# Substitutions in a minibinder for the gliding motility lipoprotein GldD

The starting design is a 74-residue minibinder that sets a helix, three strands and its loops against the gliding motility lipoprotein GldD from Psychroserpens. All structures and binding effects described here are computed, and none has been measured.

Target sequence: MKLKLFIVTLFLVMLSCKDDSVVYKTTSGAYASKTGKFYAKFPTKPNLSIQDNKIGADEFEVFAYRSTLGPNKIFSIEYFDYPGEMVKAMPNEQFLDQAVTNYSYAMASNFELDFKEPVNNGDLKGVYFVLQLKENPAIKGIEGMILGEIFKIGNRVYTITYHGIPDKRVDTFIESFKIMK

Starting design: ELEEKKFEELSAEAQKAVKFAKPDTNLDDYVLSEQEGEGSNGSNLLLIILKDKKTGKKIYFLFFFGLRSSFFFF

Computed backbone of the complex, before any changes:
């Protein structure tokens, strides 16, 4: 009887445990993350992936929320908190310029930066950017473009992107992104 | 503390990243340092610091590399 009760108790505990980083659906139809302190109108419930990173003494997790439609339409929001002062102390404009450069470099085998421009989300200043598909991308059959926004709050960095061909849900997704207090 | 270097003393990947980020900059005006890192999915991180010799102001680049995280960027 004790083992049977233990198994049932453990099962109920596991069913009742909620990960605050997992999204929940709001009454308006957006998806929200408690630990991410954001919501956005993803077209479908996003999947969460977490990457642990270490550089020198600095350790941090990247939380990436991704929703896909058909082949090659990818809606993504990711965030991380960088430990210490490197990100926190960096001037906002310098950080955002470098973040777009870093993103462009990571994508440079297939995409090139078309433009970037300042954007606001309430009082929060960020950057909007567009990467266009190269004439000869390294990956055969890759389509569309990448567009997105980057925001910095203290040591937290949000990156909101869409990768794919034109889709009417993209503006809804990007514009719906809100940081919760 | 990271070792300060000339551009030519950086790793090949760091030289490539710096030239991508600062294609028209006279890198003789800077001392440079690099720090490698890693991610749990097999991705690599690279921190590059440029310090202006004249002003002492620093520019930081944090790059993420890896096939598994091609859609993740910070």

On one side, binder residues Glu13, Lys16, Ala17, Phe20, Phe63 and Phe65 gather around Tyr105 on a target helix. On the other, binder Glu38 and Ser40 form backbone hydrogen bonds with Lys54 and Asp52 on a target strand. Binder Leu45, Leu47, Tyr60, Leu62 and Phe64 cover a largely hydrophobic surface that includes target Ile55, Phe60, Tyr82 and Met86.

Each design makes one substitution in the parent sequence, meaning the best binder so far, and is compared with it.

## Phe72Ala

Phe72, in the binder's C-terminal loop, only grazes target Gln51 and Glu78. What happens when alanine cuts it back to a methyl group?

Prediction: The substitution is expected to be neutral, and the parent sequence stays. The binder shifts, leaving Ala72 in light contact with target Ile139 while binder Phe71 settles against target Met107. The missing ring probably contributes little.

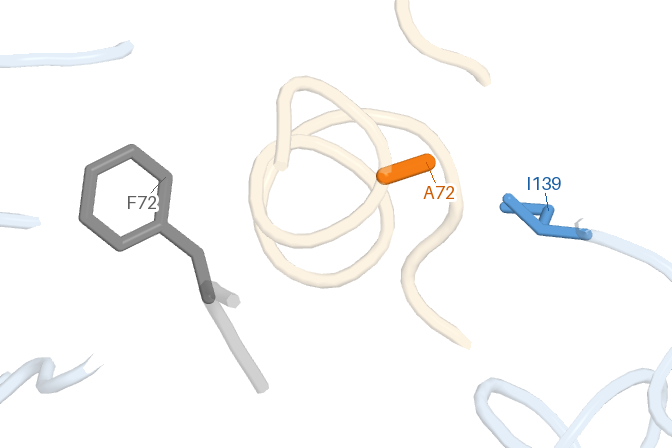
Phe72Ala near target Ile139, with the old binder overlaid on the new pose, the old side chain gray, the new one orange and the target blue. Only one of the repeated predictions is pictured each time, with dashes for its possible hydrogen bonds; only those that persist from model to model count as bonds in the text.

## Phe72Leu

Leucine keeps more hydrophobic bulk at the same position. Does it improve on Phe72 and its faint contacts with target Gln51 and Glu78?

Prediction: This design matches the parent sequence in silico and is set aside. The Leu72 backbone hydrogen-bonds to target His163, while binder Asn41 loses its hold on target Gln51. The two changes may cancel.

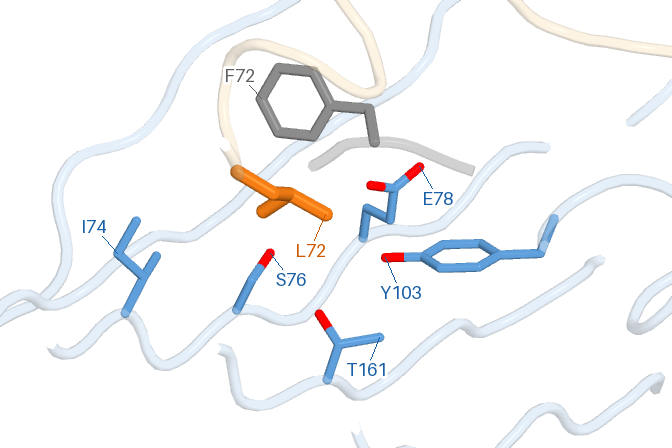
Phe72Leu among target Ile74, Ser76, Glu78, Tyr103 and Thr161, with the old binder overlaid on the new pose.

## Asn41Asp

Asn41, in a binder loop, rests against target Gln51 and hydrogen-bonds to it. How does aspartate, similar in shape but negatively charged, compare?

Prediction: The design is predicted to bind more tightly and becomes the parent sequence. Asp41 keeps the hydrogen bond, perhaps accepting it more strongly from the glutamine amide. The pose also shifts: binder Phe64 meets target Val62, binder Phe72 meets target His163, and binder Tyr60 leaves target Met90. The benefit may therefore extend beyond the loop.

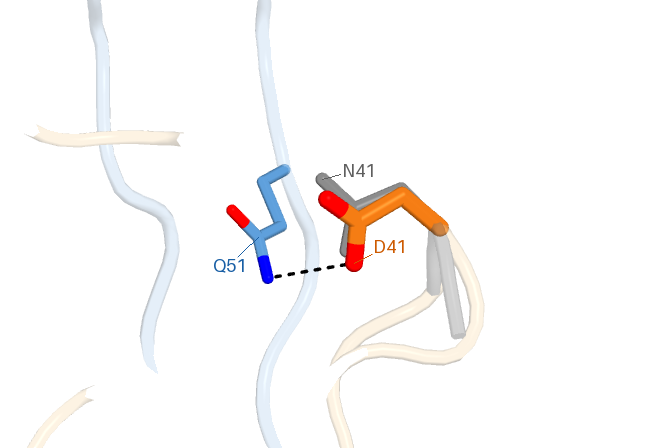
Asn41Asp beside target Gln51.

## Phe20Leu

Phe20, on the binder helix, lies across target Thr101, Ser104 and Tyr105. Can leucine do the same job?

Prediction: Leucine underperforms in silico, so Phe20 stays. The modelled complex is too uncertain for its contacts to be read. A broad, flat ring plausibly covers this helical surface better than a smaller, branched side chain.

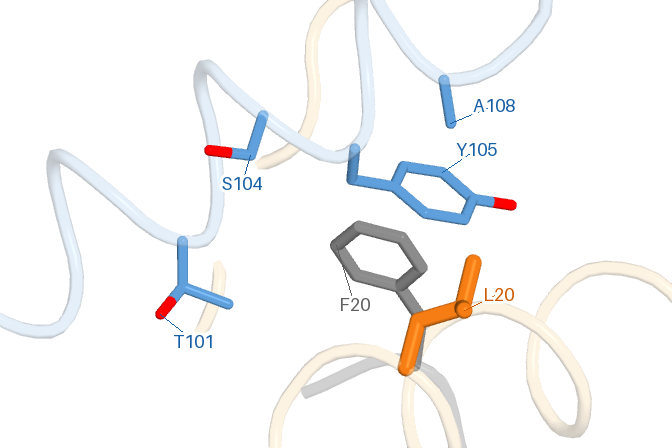
Phe20Leu with target Thr101, Ser104, Tyr105 and Ala108.

## Phe74Tyr

The binder's terminal residue, Phe74, now just brushes target Ile139. Does adding a hydroxyl to its ring matter?

Prediction: Computed binding is about the same, and the substitution is not kept. Tyr74 skims target Ile139 and Ile142, and the backbone of binder Tyr60 gains a hydrogen bond to target Gln98. The terminus seems too loosely engaged for the hydroxyl to count.

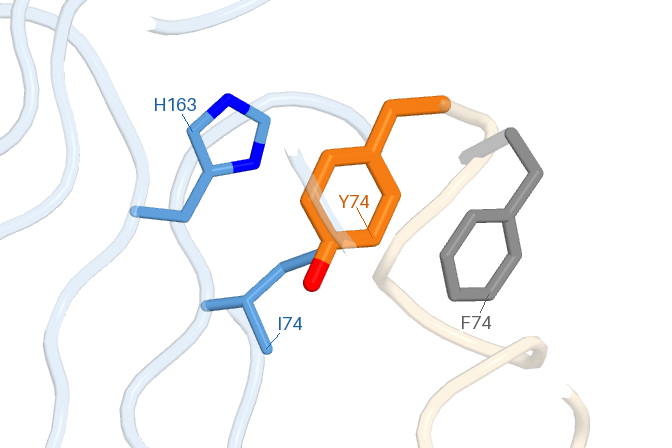
Phe74Tyr with target Ile74 and His163, the old binder overlaid on the new pose.

## Glu13Lys

From the binder helix, Glu13 hydrogen-bonds to target Tyr105. What does reversing its charge with lysine do?

Prediction: The substitution is predicted to be deleterious and is dropped. Lys13 hardly reaches the tyrosine, binder Lys16 stops resting against it, and binder Arg68 loses contact with target Glu78. A carboxylate can accept a hydrogen bond from the tyrosine hydroxyl, whereas a charged lysine cannot, which likely explains the cost.

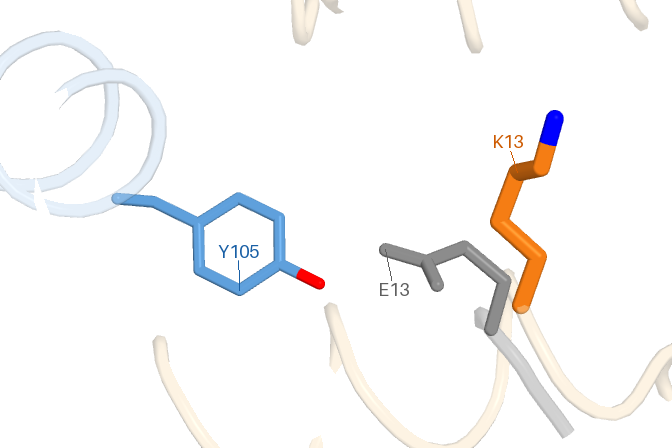
Glu13Lys beside target Tyr105.

## Arg68His

Arg68, in the binder's C-terminal loop, leans on target Val62 and Glu78. How does the shorter, mostly uncharged histidine fare?

Prediction: The two perform alike in silico, and arginine remains. His68 makes no lasting target contact, and binder Phe72 comes away from target His163. These loop contacts appear to be dispensable.

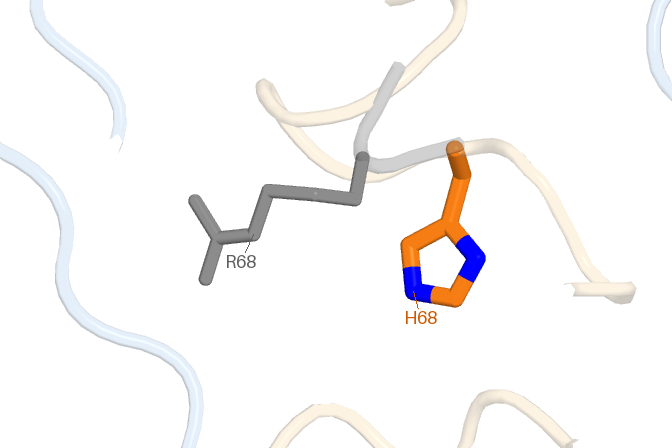
Arg68His, with the old binder overlaid on the new pose and no target residue close enough to draw.

## Gly37Met

Gly37, in the binder's first strand, has only glancing contact with target Lys54 and Ile55. What follows from giving it methionine's long side chain?

Prediction: This design is predicted to bind far more weakly and is discarded. No reliable pose emerges, so any explanation is tentative. Neighboring Glu38 pairs with the target backbone, and methionine may crowd that pairing or disfavor a backbone shape that glycine allows.

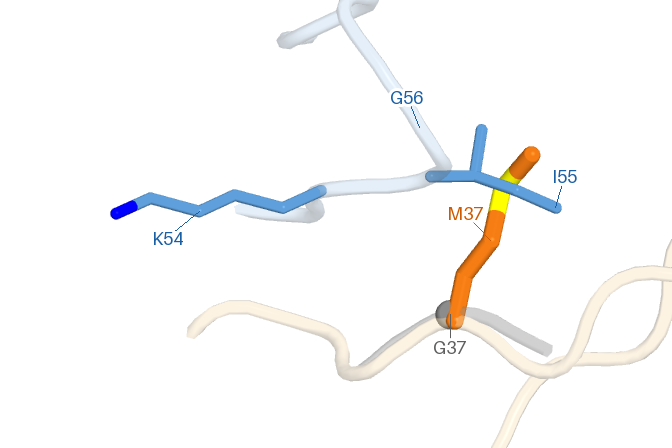
Gly37Met overlaid on the earlier design's pose, with target Lys54, Ile55 and Gly56.

## Phe20Ile

Isoleucine is hydrophobic and branches close to the backbone. Can it replace binder Phe20 against target Thr101, Ser104 and Tyr105?

Prediction: Weaker binding is predicted, and Phe20 again stays. As with leucine, the binder cannot be placed with confidence. Together, the two results suggest that this site needs the ring's size or flatness as well as its hydrophobicity.

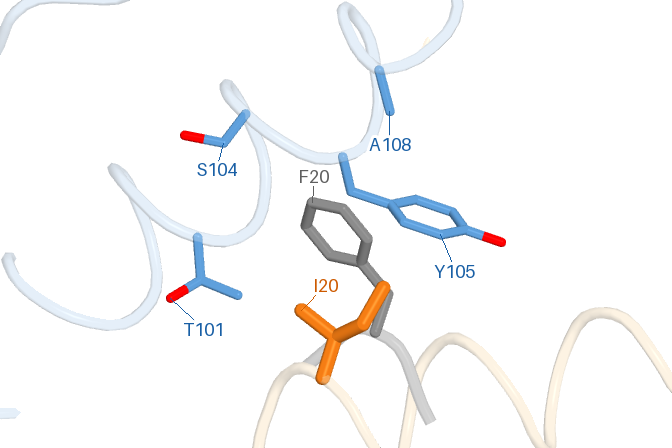
Phe20Ile with target Thr101, Ser104, Tyr105 and Ala108.

## Phe72Ser

In the current parent sequence, Phe72 sits against target His163. What if small, polar serine takes its place?

Prediction: The change is neutral in silico and is not carried forward. Ser72 lightly touches target Met107, Asn110 and Ile139, and binder Arg68 parts from target Glu78. With alanine, leucine and serine all tolerated, this side chain probably bears little of the interface.

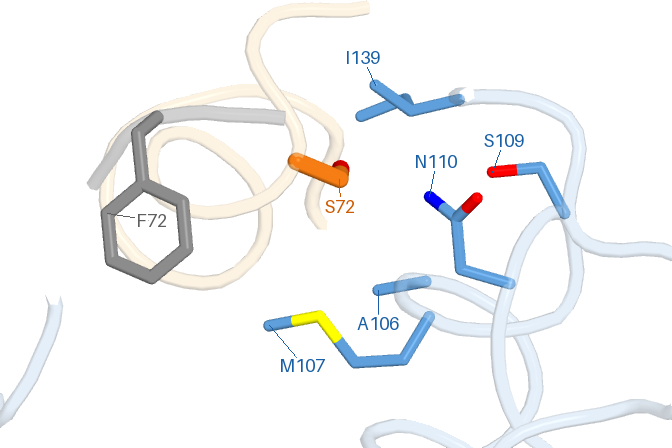
Phe72Ser near target Ala106, Met107, Ser109, Asn110 and Ile139, with the old binder overlaid on the new pose.

## Phe61Met

Phe61, on the binder's third strand, presses against target Gln98. How does flexible methionine compare with the rigid ring?

Prediction: Methionine outperforms phenylalanine in silico and joins Asp41 in the parent sequence. Met61 still contacts target Gln98, which gains a hydrogen bond from binder Lys22, while binder Arg68 loses its contact with target Glu78. A slimmer side chain may fit around the glutamine more easily.

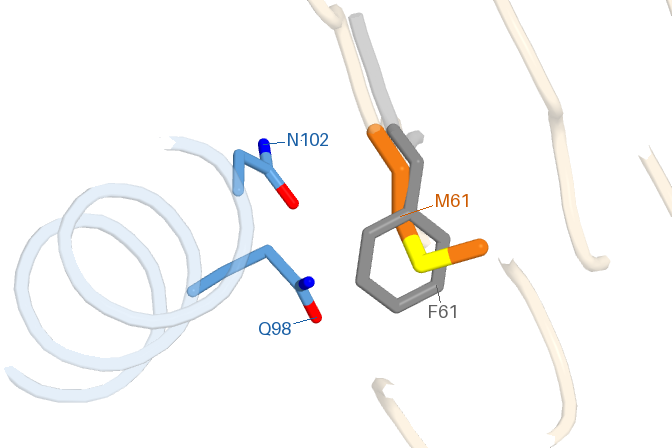
Phe61Met with target Gln98 and Asn102.

## Lys58Tyr

Also on the binder's third strand, Lys58 makes marginal contact with target Ala89 and Met90. What does an aromatic tyrosine do here?

Prediction: The design is predicted to bind more weakly, so lysine is retained. Tyr58 finds no steady partner. Binder Lys22, Tyr60 and Leu62 lose contacts with target Gln98, Ala89 and Phe80, respectively, although new contacts form at target Tyr105, Gly56 and Ile142. This mixed exchange does not clearly explain the result.

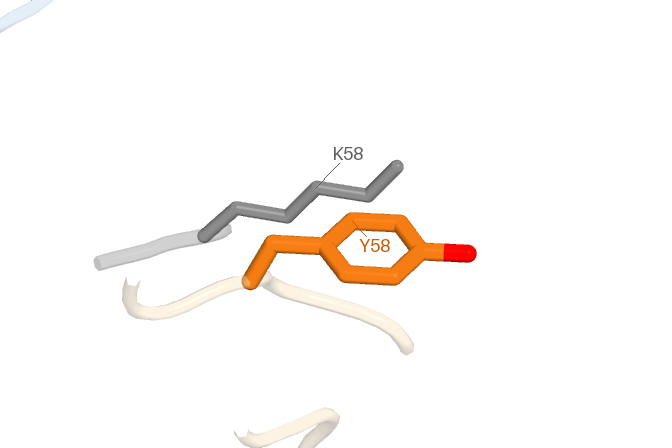
Lys58Tyr, with no target residue close enough to draw.

## Phe65Tyr

Further along that strand, binder Phe65 lies against target Tyr105 and Ala106. Does a hydroxyl on this ring make a difference?

Prediction: The substitution is predicted to be beneficial and enters the parent sequence. Tyr65 stays against target Tyr105 but no longer rests on Ala106. Binder Gln35 and Leu45 gain contacts with target Gly56 and Ile55, while binder Lys22 loses its bond to target Gln98. The hydroxyl shows no hydrogen bond to the target, so the gain may come from subtly better seating.

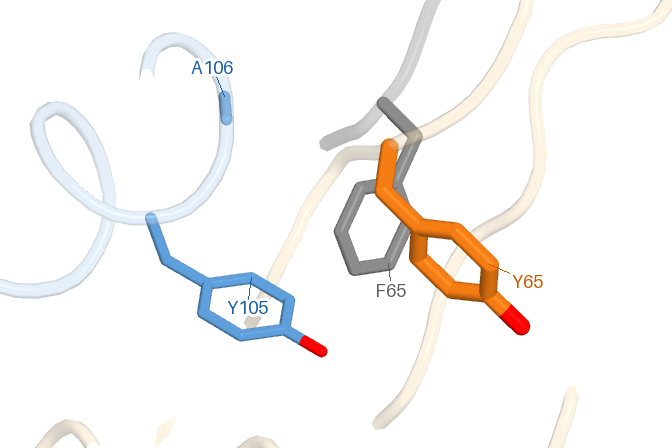
Phe65Tyr with target Tyr105 and Ala106.

## Tyr60Phe

Binder Tyr60, on the third strand, nestles against Glu85, Met86 and Ala89 of a target helix. What happens when its hydroxyl is removed?

Prediction: The design underperforms by a wide margin in silico, and tyrosine stays. Of those helix contacts, the new phenylalanine keeps only Met86, though its backbone bonds to target Gln98. Binder Leu62 and Phe64 also lose target Phe80 and Val62. Tyrosine's polar tip may suit the surface near Glu85 and help position the whole strand.

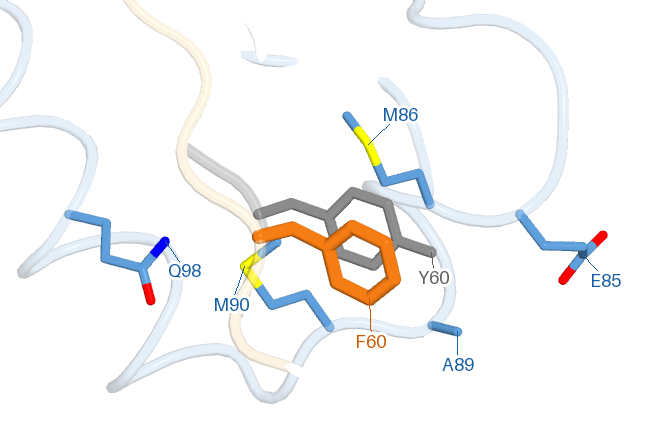
Tyr60Phe among target Glu85, Met86, Ala89, Met90 and Gln98.

## Glu36Gln

Glu36, in the binder's first strand, skirts target Ile55 and Gly56. Does trading its charge for glutamine's amide change anything?

Prediction: Binding is predicted to be essentially unchanged, so the parent sequence stands. Gln36 makes the same faint contacts, suggesting that the charge matters little here.

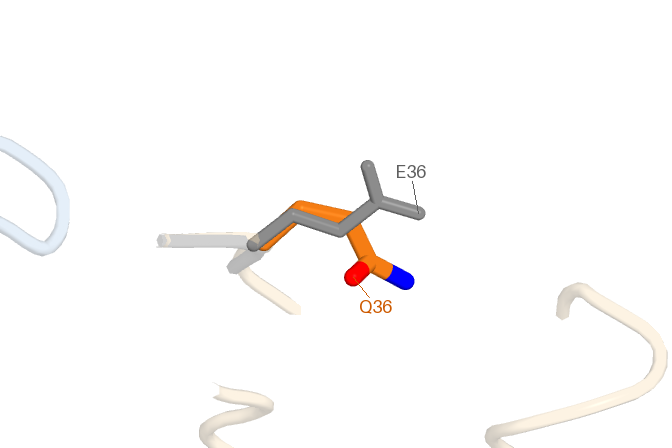
Glu36Gln, with no target residue near enough to show.

## Tyr65His

Binder Tyr65 rests on target Tyr105. Can histidine's smaller, more polar ring fill that place?

Prediction: Histidine is predicted to be deleterious and is not adopted. His65 has no persistent target contact, and binder Leu45 slips off target Ile55. Both phenylalanine and tyrosine reach target Tyr105, so a larger, more hydrophobic ring appears to be needed.

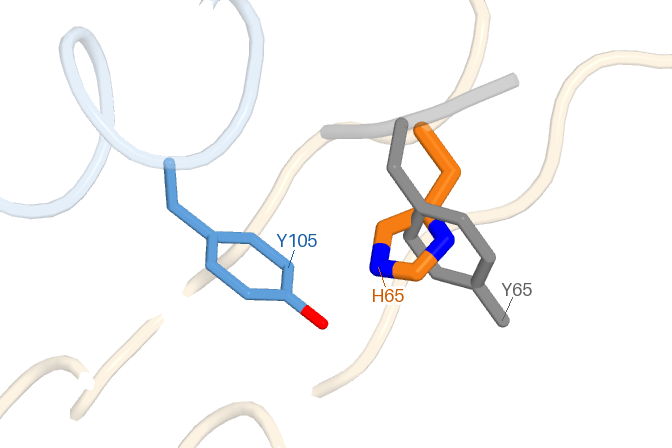
Tyr65His beside target Tyr105.

## Asn41Asp, Phe61Met and Phe65Tyr together

The best design in this ranked series carries these three substitutions. It is predicted to bind far more tightly than the starting design, and its interface is modelled with confidence.

Final design: ELEEKKFEELSAEAQKAVKFAKPDTNLDDYVLSEQEGEGSDGSNLLLIILKDKKTGKKIYMLFFYGLRSSFFFF

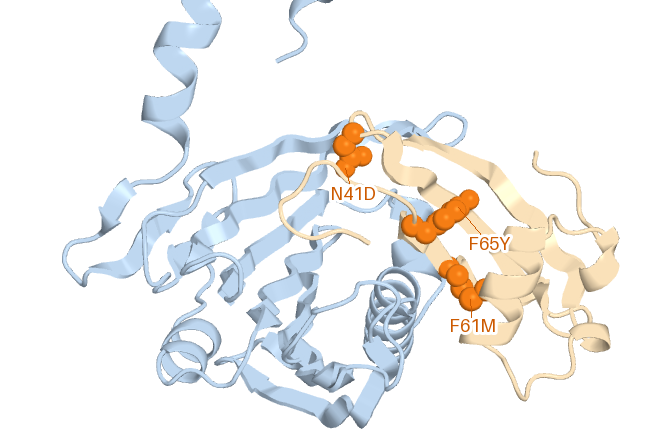
The whole final complex, with the target pale blue, the binder pale orange and the side chains of Asp41, Met61 and Tyr65 as orange spheres.

## What GldD wants from a binder

Around target Tyr105, the predictions favor large aromatic rings and a hydrogen-bond acceptor: phenylalanine at binder position 20, tyrosine at 65 and glutamate at 13. They also favor tyrosine at binder position 60 against target Glu85, Met86 and Ala89, flexible methionine at 61 against target Gln98, and aspartate at 41 beside target Gln51.

The final model retains the backbone pairing through binder Glu38 and Ser40, along with packing by binder Leu45, Leu47, Leu62, Phe63 and Phe64, although no design varies these positions. Binder positions 36, 68, 72 and 74 tolerate the substitutions tried.

The predictions argue against branched aliphatic residues at binder position 20, lysine at 13, tyrosine at 58 and histidine at 65. Above all, they favor keeping the hydroxyl of binder Tyr60 and avoiding bulk at binder Gly37, beside the backbone pairing.